# Minibinder design against a DUF1818 domain-containing protein

Target, DUF1818 domain-containing protein: MERLIKSGDGWRIGWNPNAAKYQGLVGTDDWAVELTAAEIDDFCRLLAQLADTMKQLTAELMDEEKIACEAESDLLWMEVEGYPQKYSLRFILNSGRCAEGKWPASAVPGLLQATRMLKVF

Starting minibinder: QDEAEIYLRSGGERIRIKLSSGSLELLKAIVRVFMRLYKSFELDYRHGDRVLHIRYDEDGLEIEEQ

Backbone model:
């Protein structure tokens, strides 16, 4: 499996299966956080879960207000905030490292698509 | 207080939704969303002094006010 780096406007994601500890990387143009394989798996899973929830909320025609949706695993906490069609993202690792990251709403669609493509590999 | 909170649990998955206002119509819409996304869940709704516990599974939907 070869090393993969994908990037777009305001986001980047990396995968290096040969790394000793931190096989995953998520970030923006300005910063990145190294993740273990389990952490990036949870990152991708939770983001998909929250994105699916926001997509379904759009379909119900109920949302004229800002909302925040949170999800968590033993490894990290994640939140999307804004409107179902346009929301920002942030996460916090639950490990002793306590790293965190935030993406503006403009970056979230590209990041979401990239995380889905990562799971194909 | 006009803010509301929904806390959903399904297997090991947990989702919390914070809303700037609460209404039963908004709660119903969100429950419909979760019924499409999950085969079963437990959900707590809190708005002011009102607390509802909602359970959904193969037998249907059950609502209990605390």
């Amino acid at each position: 499996m070869e090393r993969l780096i994908k990037s777009g406007d305001g986001w980047r994601i990396g995968w290096n299966p040969n790394a000793a500890k931190y096989q995953g990387l998520v970030g923006t143009d300005d910063w990145a956080v190294e993740l273990t394989a389990a952490e990036i798996d949870d990152f991708c899973r939770l983001l998909a879960q929250l994105a699916d929830t926001m997509k379904q909320l759009t379909a119900e025609l109920m949302d004229e207000e800002k909302i925040a949706c949170e999800a968590e695993s033993d490894l990290l906490w994640m939140e999307v905030e804004g409107y179902p069609q346009k929301y920002s993202l942030r996460f916090i690792l639950n490990s002793g490292r306590c790293a965190e990251g935030k993406w503006p709403a403009s970056a979230v669609p590209g990041l979401l698509q990239a995380t889905r493509m990562l799971k194909v590999f | 207080q006009d803010e509301a909170e929904i806390y959903l649990r399904s297997g090991g998955e947990r989702i919390r939704i914070k809303l700037s206002s609460g209404s039963l119509e908004l709660l119903k819409a969100i429950v419909r969303v979760f019924m499409r996304l999950y085969k079963s869940f437990e959900l707590d709704y809190r708005h002011g002094d009102r607390v509802l516990h909602i359970r959904y599974d193969e037998d249907g939907l059950e609502i209990e006010e605390q």

All structures and binding outcomes here come from prediction rather than measurement.

## The binder's second strand and adjoining loop

In trial 1, changing binder Lys18 to Arg and Ile30 to Asn greatly weakens the predicted interaction. Arg18 keeps the backbone hydrogen bond with target Ala68 and the salt bridge with Glu70, and adds a bridge to Glu79. Asn30, like isoleucine, only grazes target Leu57. The contacts do not explain the loss, though a polar residue may suit this hydrophobic spot poorly.

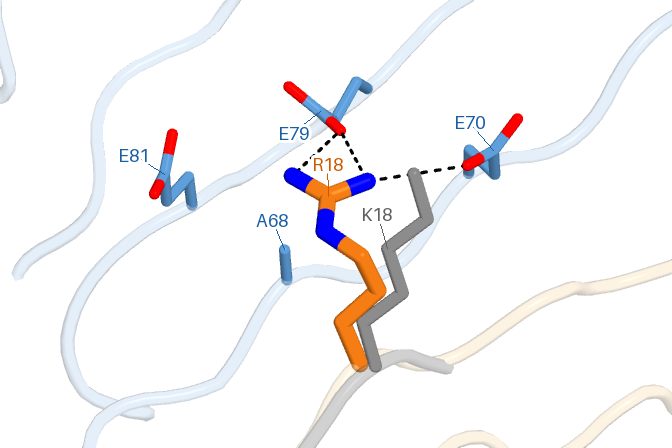
Binder Lys18 (old side chain, gray) to Arg (new, orange), with target Ala68, Glu70, Glu79 and Glu81 (blue). In every panel, a dashed line is a polar contact in that particular model; the text goes by what most predictions agree on, which may be fewer bonds.

For trial 2, with binder Ile17 to Val, Lys18 to Gln, Leu19 to Phe and Leu37 to Ala, predicted binding is much lower. The original residues contact target Ile67 through Glu70, along with Thr53 and Gln56. The variant cannot be placed reliably, so the cause is unresolved.

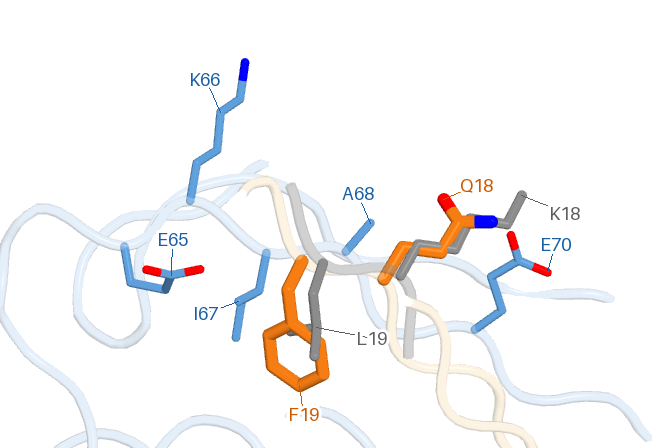
Binder Lys18 to Gln and Leu19 to Phe, with target Ile67, Ala68 and Glu70.

Trial 3, binder Ser20 to His and Tyr38 to Leu, destabilizes the modelled complex. His20 rests against target Lys66 instead of hydrogen bonding to Glu65, and target Gln49 loses its hydrogen bonds from binder residues 13 and 38. These polar losses may account for the decline.

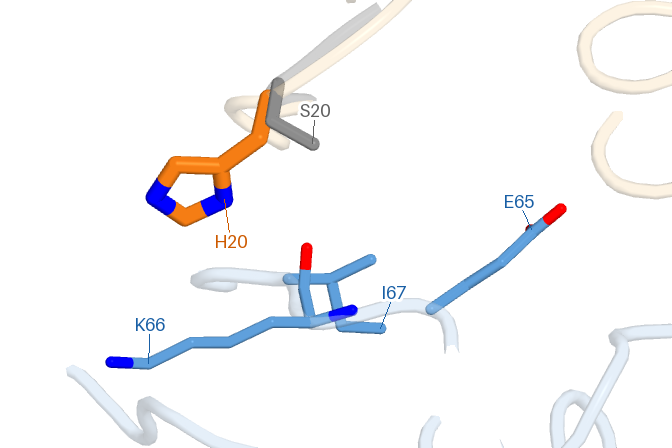
Binder Ser20 to His, with target Glu65, Lys66 and Ile67.

## The binder's first helix and second strand

Trial 4 changes binder Glu13 to Val, Ile15 to Asn, Leu26 to Val and Arg36 to Glu, weakening the predicted interaction. Asn15 takes over hydrogen bonding to target Gln49 from residue 13, and Val26 meets target Leu61 and Glu65. However, Glu36 loses arginine's links to target Gln56 and Glu60, and may repel the latter.

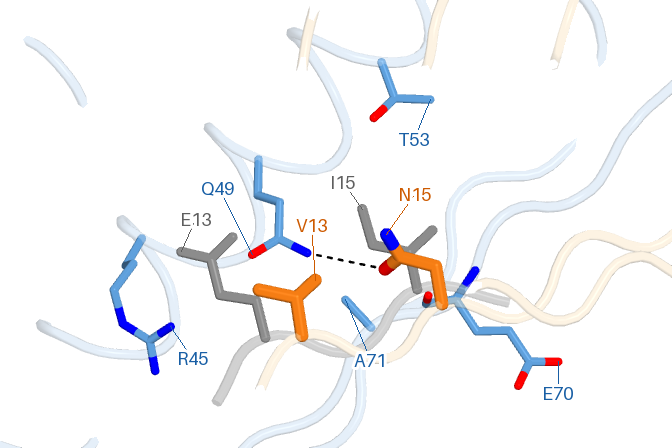
Binder Ile15 to Asn and Glu13 to Val, with target Arg45, Gln49 and Thr53.

For trial 5, with binder Glu13 to His, Ile17 to Tyr, Leu26 to Phe and Ile30 to Val, computed binding is far lower. No dependable arrangement emerges. Ile17 originally lies against target Cys69, where a rigid aromatic ring may fit badly, but any of the changes could contribute.

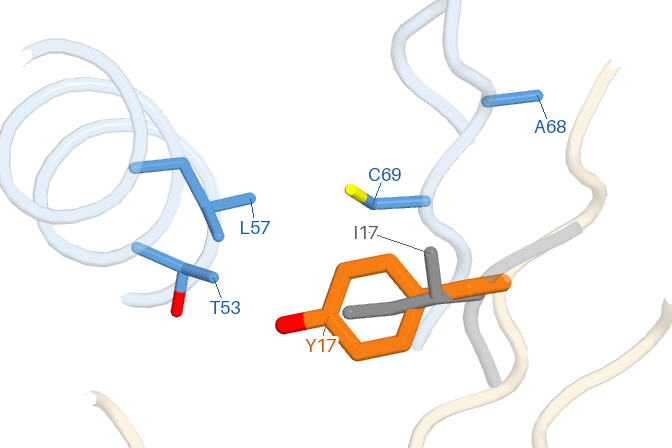
Binder Ile17 to Tyr, with target Thr53, Leu57, Ala68 and Cys69.

The outcome of trial 6, binder Ile17 to Thr, Val33 to Leu, Phe34 to Ser and Leu37 to Thr, is a strongly destabilized predicted complex of uncertain geometry. Small polar groups replace hydrophobic side chains facing target Cys69, Thr53 and Gln56, plausibly eroding both the interface and the binder's core.

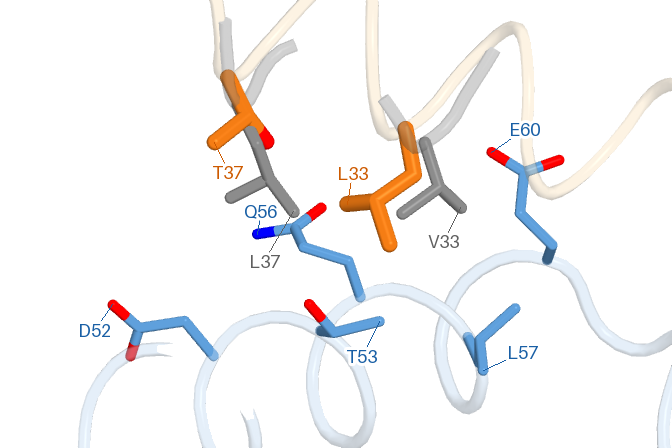
Binder Val33 to Leu and Leu37 to Thr, overlaid on the earlier pose, with target Thr53, Gln56, Leu57 and Glu60.

In trial 7, binder Ile17 to Arg and Ile30 to Ala sharply weaken the predicted interaction. The new contacts cannot be assigned with confidence. Burying a charge beside target Cys69 could be costly, as could shrinking the side chain near target Leu57.

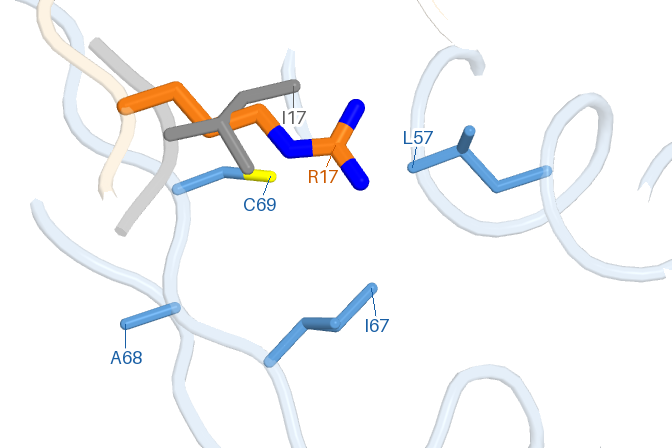
Binder Ile17 to Arg, with target Leu57, Ile67 and Cys69.

For trial 8, with binder Lys18 to Ala, Ser20 to Thr, Arg32 to Lys and Val33 to Lys, expected binding is much lower. Lys33 gives up valine's contact with target Leu57 and pairs with Glu60, which loses its salt bridges to binder residues 32 and 36. The bridge to target Glu70 and residue 20's hydrogen bond to Glu65 also vanish, so the new pairing appears to be poor compensation.

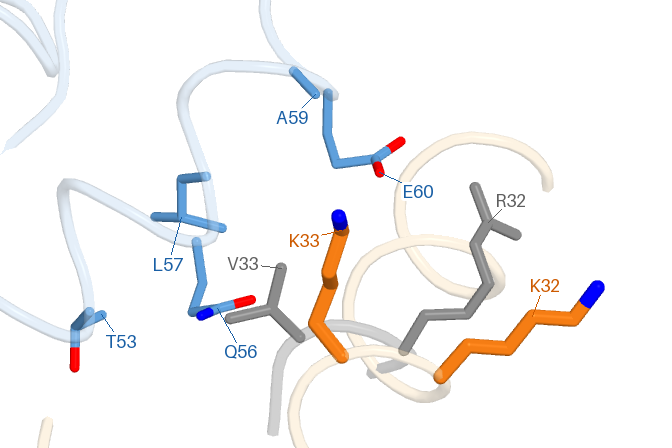
Binder Val33 to Lys and Arg32 to Lys, with target Gln56, Leu57 and Glu60.

Trial 9, binder Ile15 to Asn, Arg16 to Tyr, Ile30 to Leu and Val33 to Met, destabilizes the modelled complex. Leu30 settles against target Leu57, but residue 33 shifts from target Leu57 and Glu60 toward Asp52 and Thr53. Binder Lys18 and Arg36 lose their salt bridges, suggesting that added bulk displaces the binder. The starting sequence remains the working design.

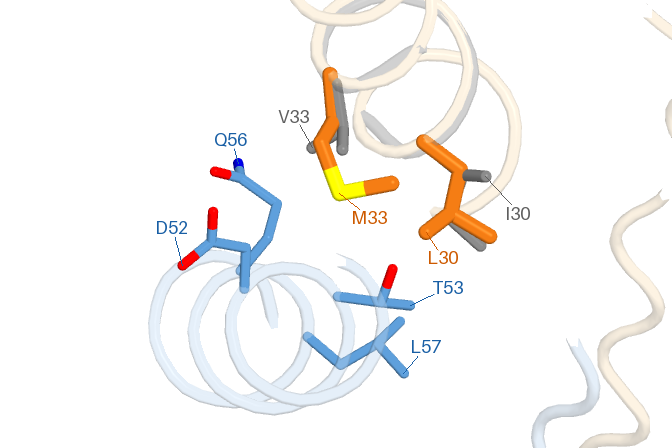
Binder Val33 to Met and Ile30 to Leu, with the old binder overlaid on the new pose beside target Asp52, Thr53, Gln56 and Leu57.

In trial 10, binder Lys18 to Arg and Val33 to Ala greatly strengthen the predicted interaction, and both enter the working design. Arg18 again bridges target Glu70 and Glu79. Ala33 keeps contact with target Gln56 and Leu57, while binder Ile30 now presses against Leu57, perhaps because alanine lets the helices sit closer. Neither change is isolated, but the contrast with trial 1 casts suspicion on Asn30 there.

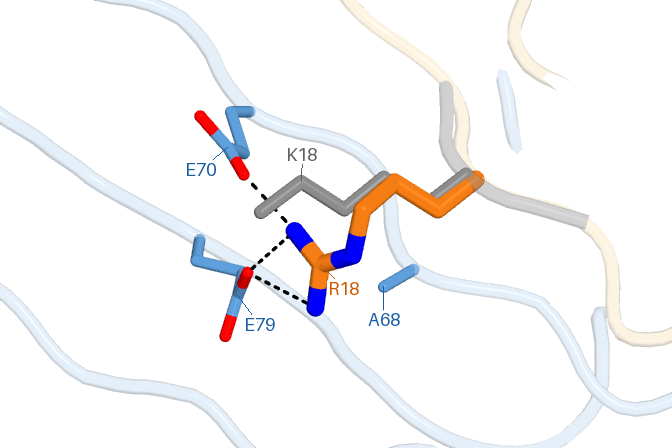
Binder Lys18 to Arg, with target Ala68, Glu70 and Glu79.

## Around target Cys69, Leu61 and Gln56

For trial 11, with binder Ile17 to Met and Leu61 to Val, predicted binding is higher, and both changes carry forward. Met17 retains the contact with target Cys69, and binder Ser20 gains a backbone hydrogen bond with target Lys66. Flexible methionine may ease strand pairing. Binder residue 61 makes no persistent target contact in either form, though it could act through the fold.

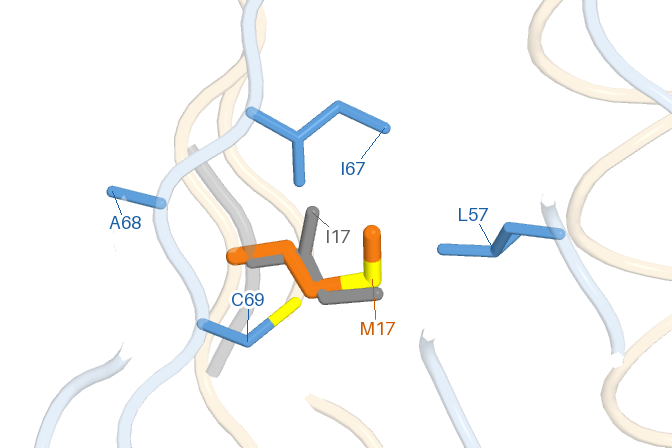
Binder Ile17 to Met, with target Leu57, Ile67 and Cys69.

Trial 12, binder Leu26 to Val and Leu27 to Phe, leaves the computed stability of the complex essentially unchanged, and neither is kept. Valine covers target Leu61 and Glu65 as leucine does, while residue 27 stays out of the interface. Binder Arg36 loses its hydrogen bonds to target Gln56 at little apparent cost.

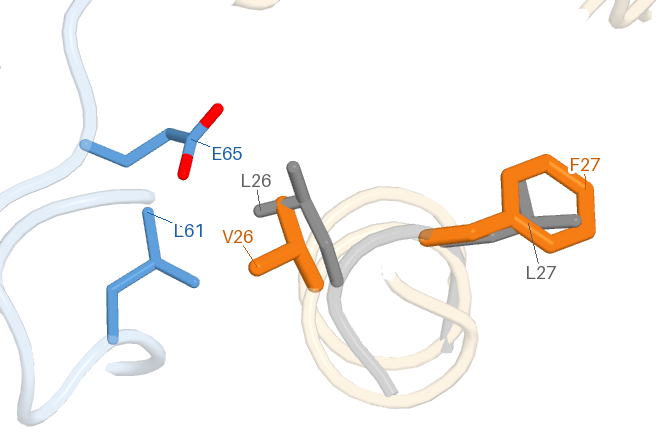
Binder Leu26 to Val and Leu27 to Phe, with target Leu61 and Glu65.

Trial 13 changes binder Arg18 to Gln, Phe34 to Asn, Arg36 to Thr and Leu37 to Lys, severely weakening the predicted interaction. Neutral Gln18 and Thr36 forfeit the salt bridges to target Glu70, Glu79 and Glu60. Asn34 leaves target Thr53, and Lys37 hydrogen bonds to it in place of leucine's nonpolar contact. Lost charge pairing and lost packing probably both matter.

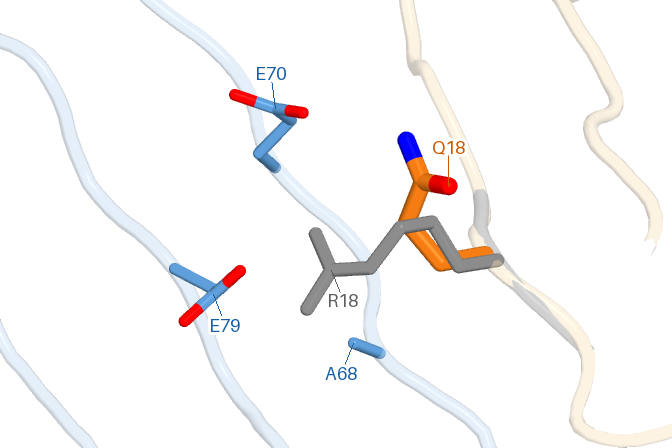
Binder Arg18 to Gln, with target Ala68, Glu70 and Glu79.

## The ends of the paired strand

For trial 14, with binder Ile15 to Leu, Leu19 to Phe, Ser20 to Ala and Leu26 to Val, modelled binding is higher, and all join the working design. Residue 15 moves from target Gln49 to Thr53 and Cys69, while Phe19 and Val26 keep their predecessors' partners. Binder Met17 and Ala29 gain contact with target Leu57 and Leu61, respectively. This packing may outweigh the hydrogen bonds lost to target Lys66 and Gln56, although no single change can be credited.

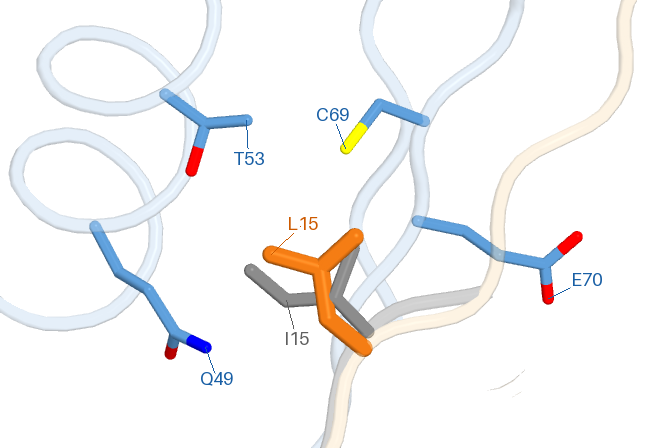
Binder Ile15 to Leu, with target Gln49, Thr53 and Cys69.

The outcome of trial 15, binder Glu13 to Asp and Arg14 to Leu, is a complex of about the same predicted stability, so the working design stands. Residue 13 still only brushes target Gln49, and residue 14 loses its backbone hydrogen bond there. Binder Arg16 gains a salt bridge with target Glu70, possibly offsetting that loss and reduced packing by binder Leu15 and Met17.

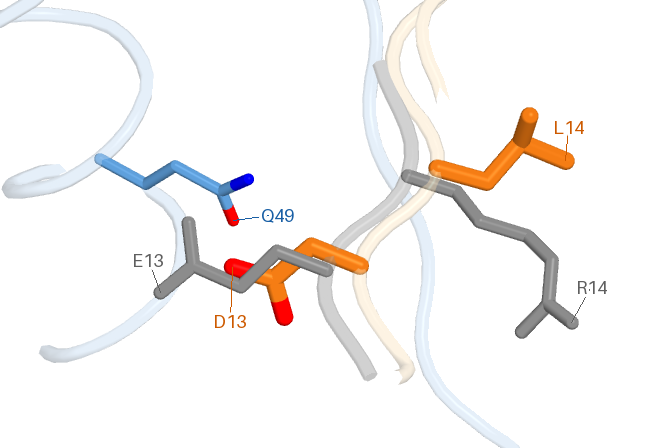
Binder Arg14 to Leu and Glu13 to Asp, with target Gln49.

In trial 16, binder Arg18 to Lys, Ala20 to Ser, Val26 to Phe and Ala33 to Glu greatly weaken the predicted interaction and are discarded. With no trustworthy placement, explanations are tentative. Glu33 would bring bulk against target Gln56 and Leu57 and negative charge near Glu60, while Phe26 could crowd target Leu61.

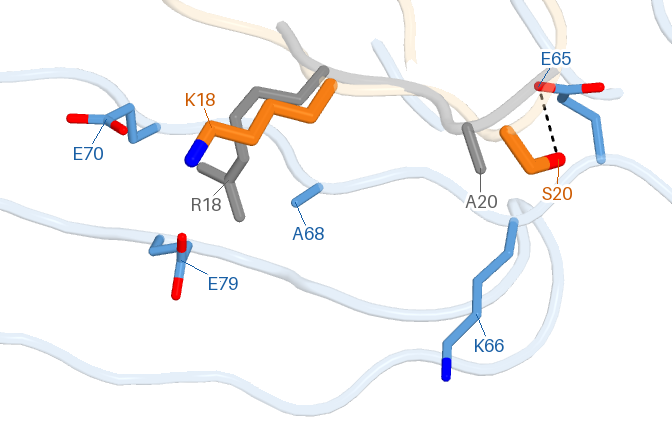
Binder Arg18 to Lys and Ala20 to Ser, with target Glu65, Lys66, Glu70 and Glu79.

## The whole interface

The best design comes from trial 14 and is predicted to bind far better than the start, with a confidently modelled interface. It carries Leu15, Met17, Arg18, Phe19, Ala20, Val26, Ala33 and Val61.

Final minibinder: QDEAEIYLRSGGERLRMRFASGSLEVLKAIVRAFMRLYKSFELDYRHGDRVLHIRYDEDGVEIEEQ

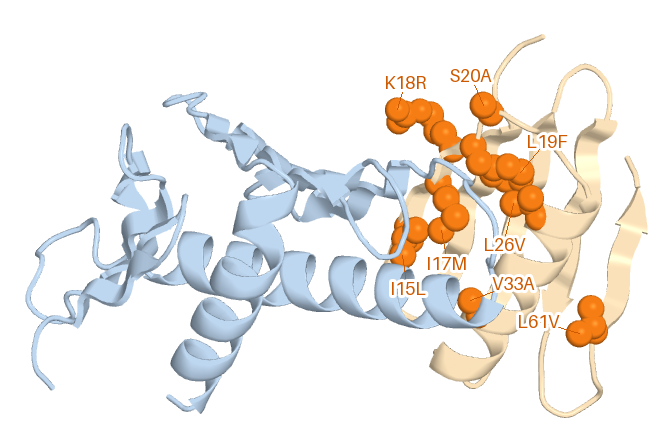
The final complex, with the target pale blue, the binder pale orange and side chains that differ from the start as orange spheres.

The predictions favor a binder strand whose residues 16 and 18 pair through the backbone with target Glu70 and Ala68. Arginine suits position 18, reaching both target Glu70 and Glu79. Hydrophobic side chains at binder positions 15, 17 and 19 cover target Thr53, Leu57, Cys69 and Ile67.

On the binder helix, they favor valine or leucine at 26 against target Leu61, a hydrophobic residue at 30 and a small one at 33 against target Leu57, and leucine at 37 over target Thr53. Arginines at 32 and 36 complement target Glu60 and Gln56.

Because every trial combines changes, the features to avoid are inferences. The predictions disfavor polar or aromatic residues at binder position 17, phenylalanine at 26, polar residues at 30, 34 and 37, anything larger than valine at 33, and loss of positive charge at 18 or 36.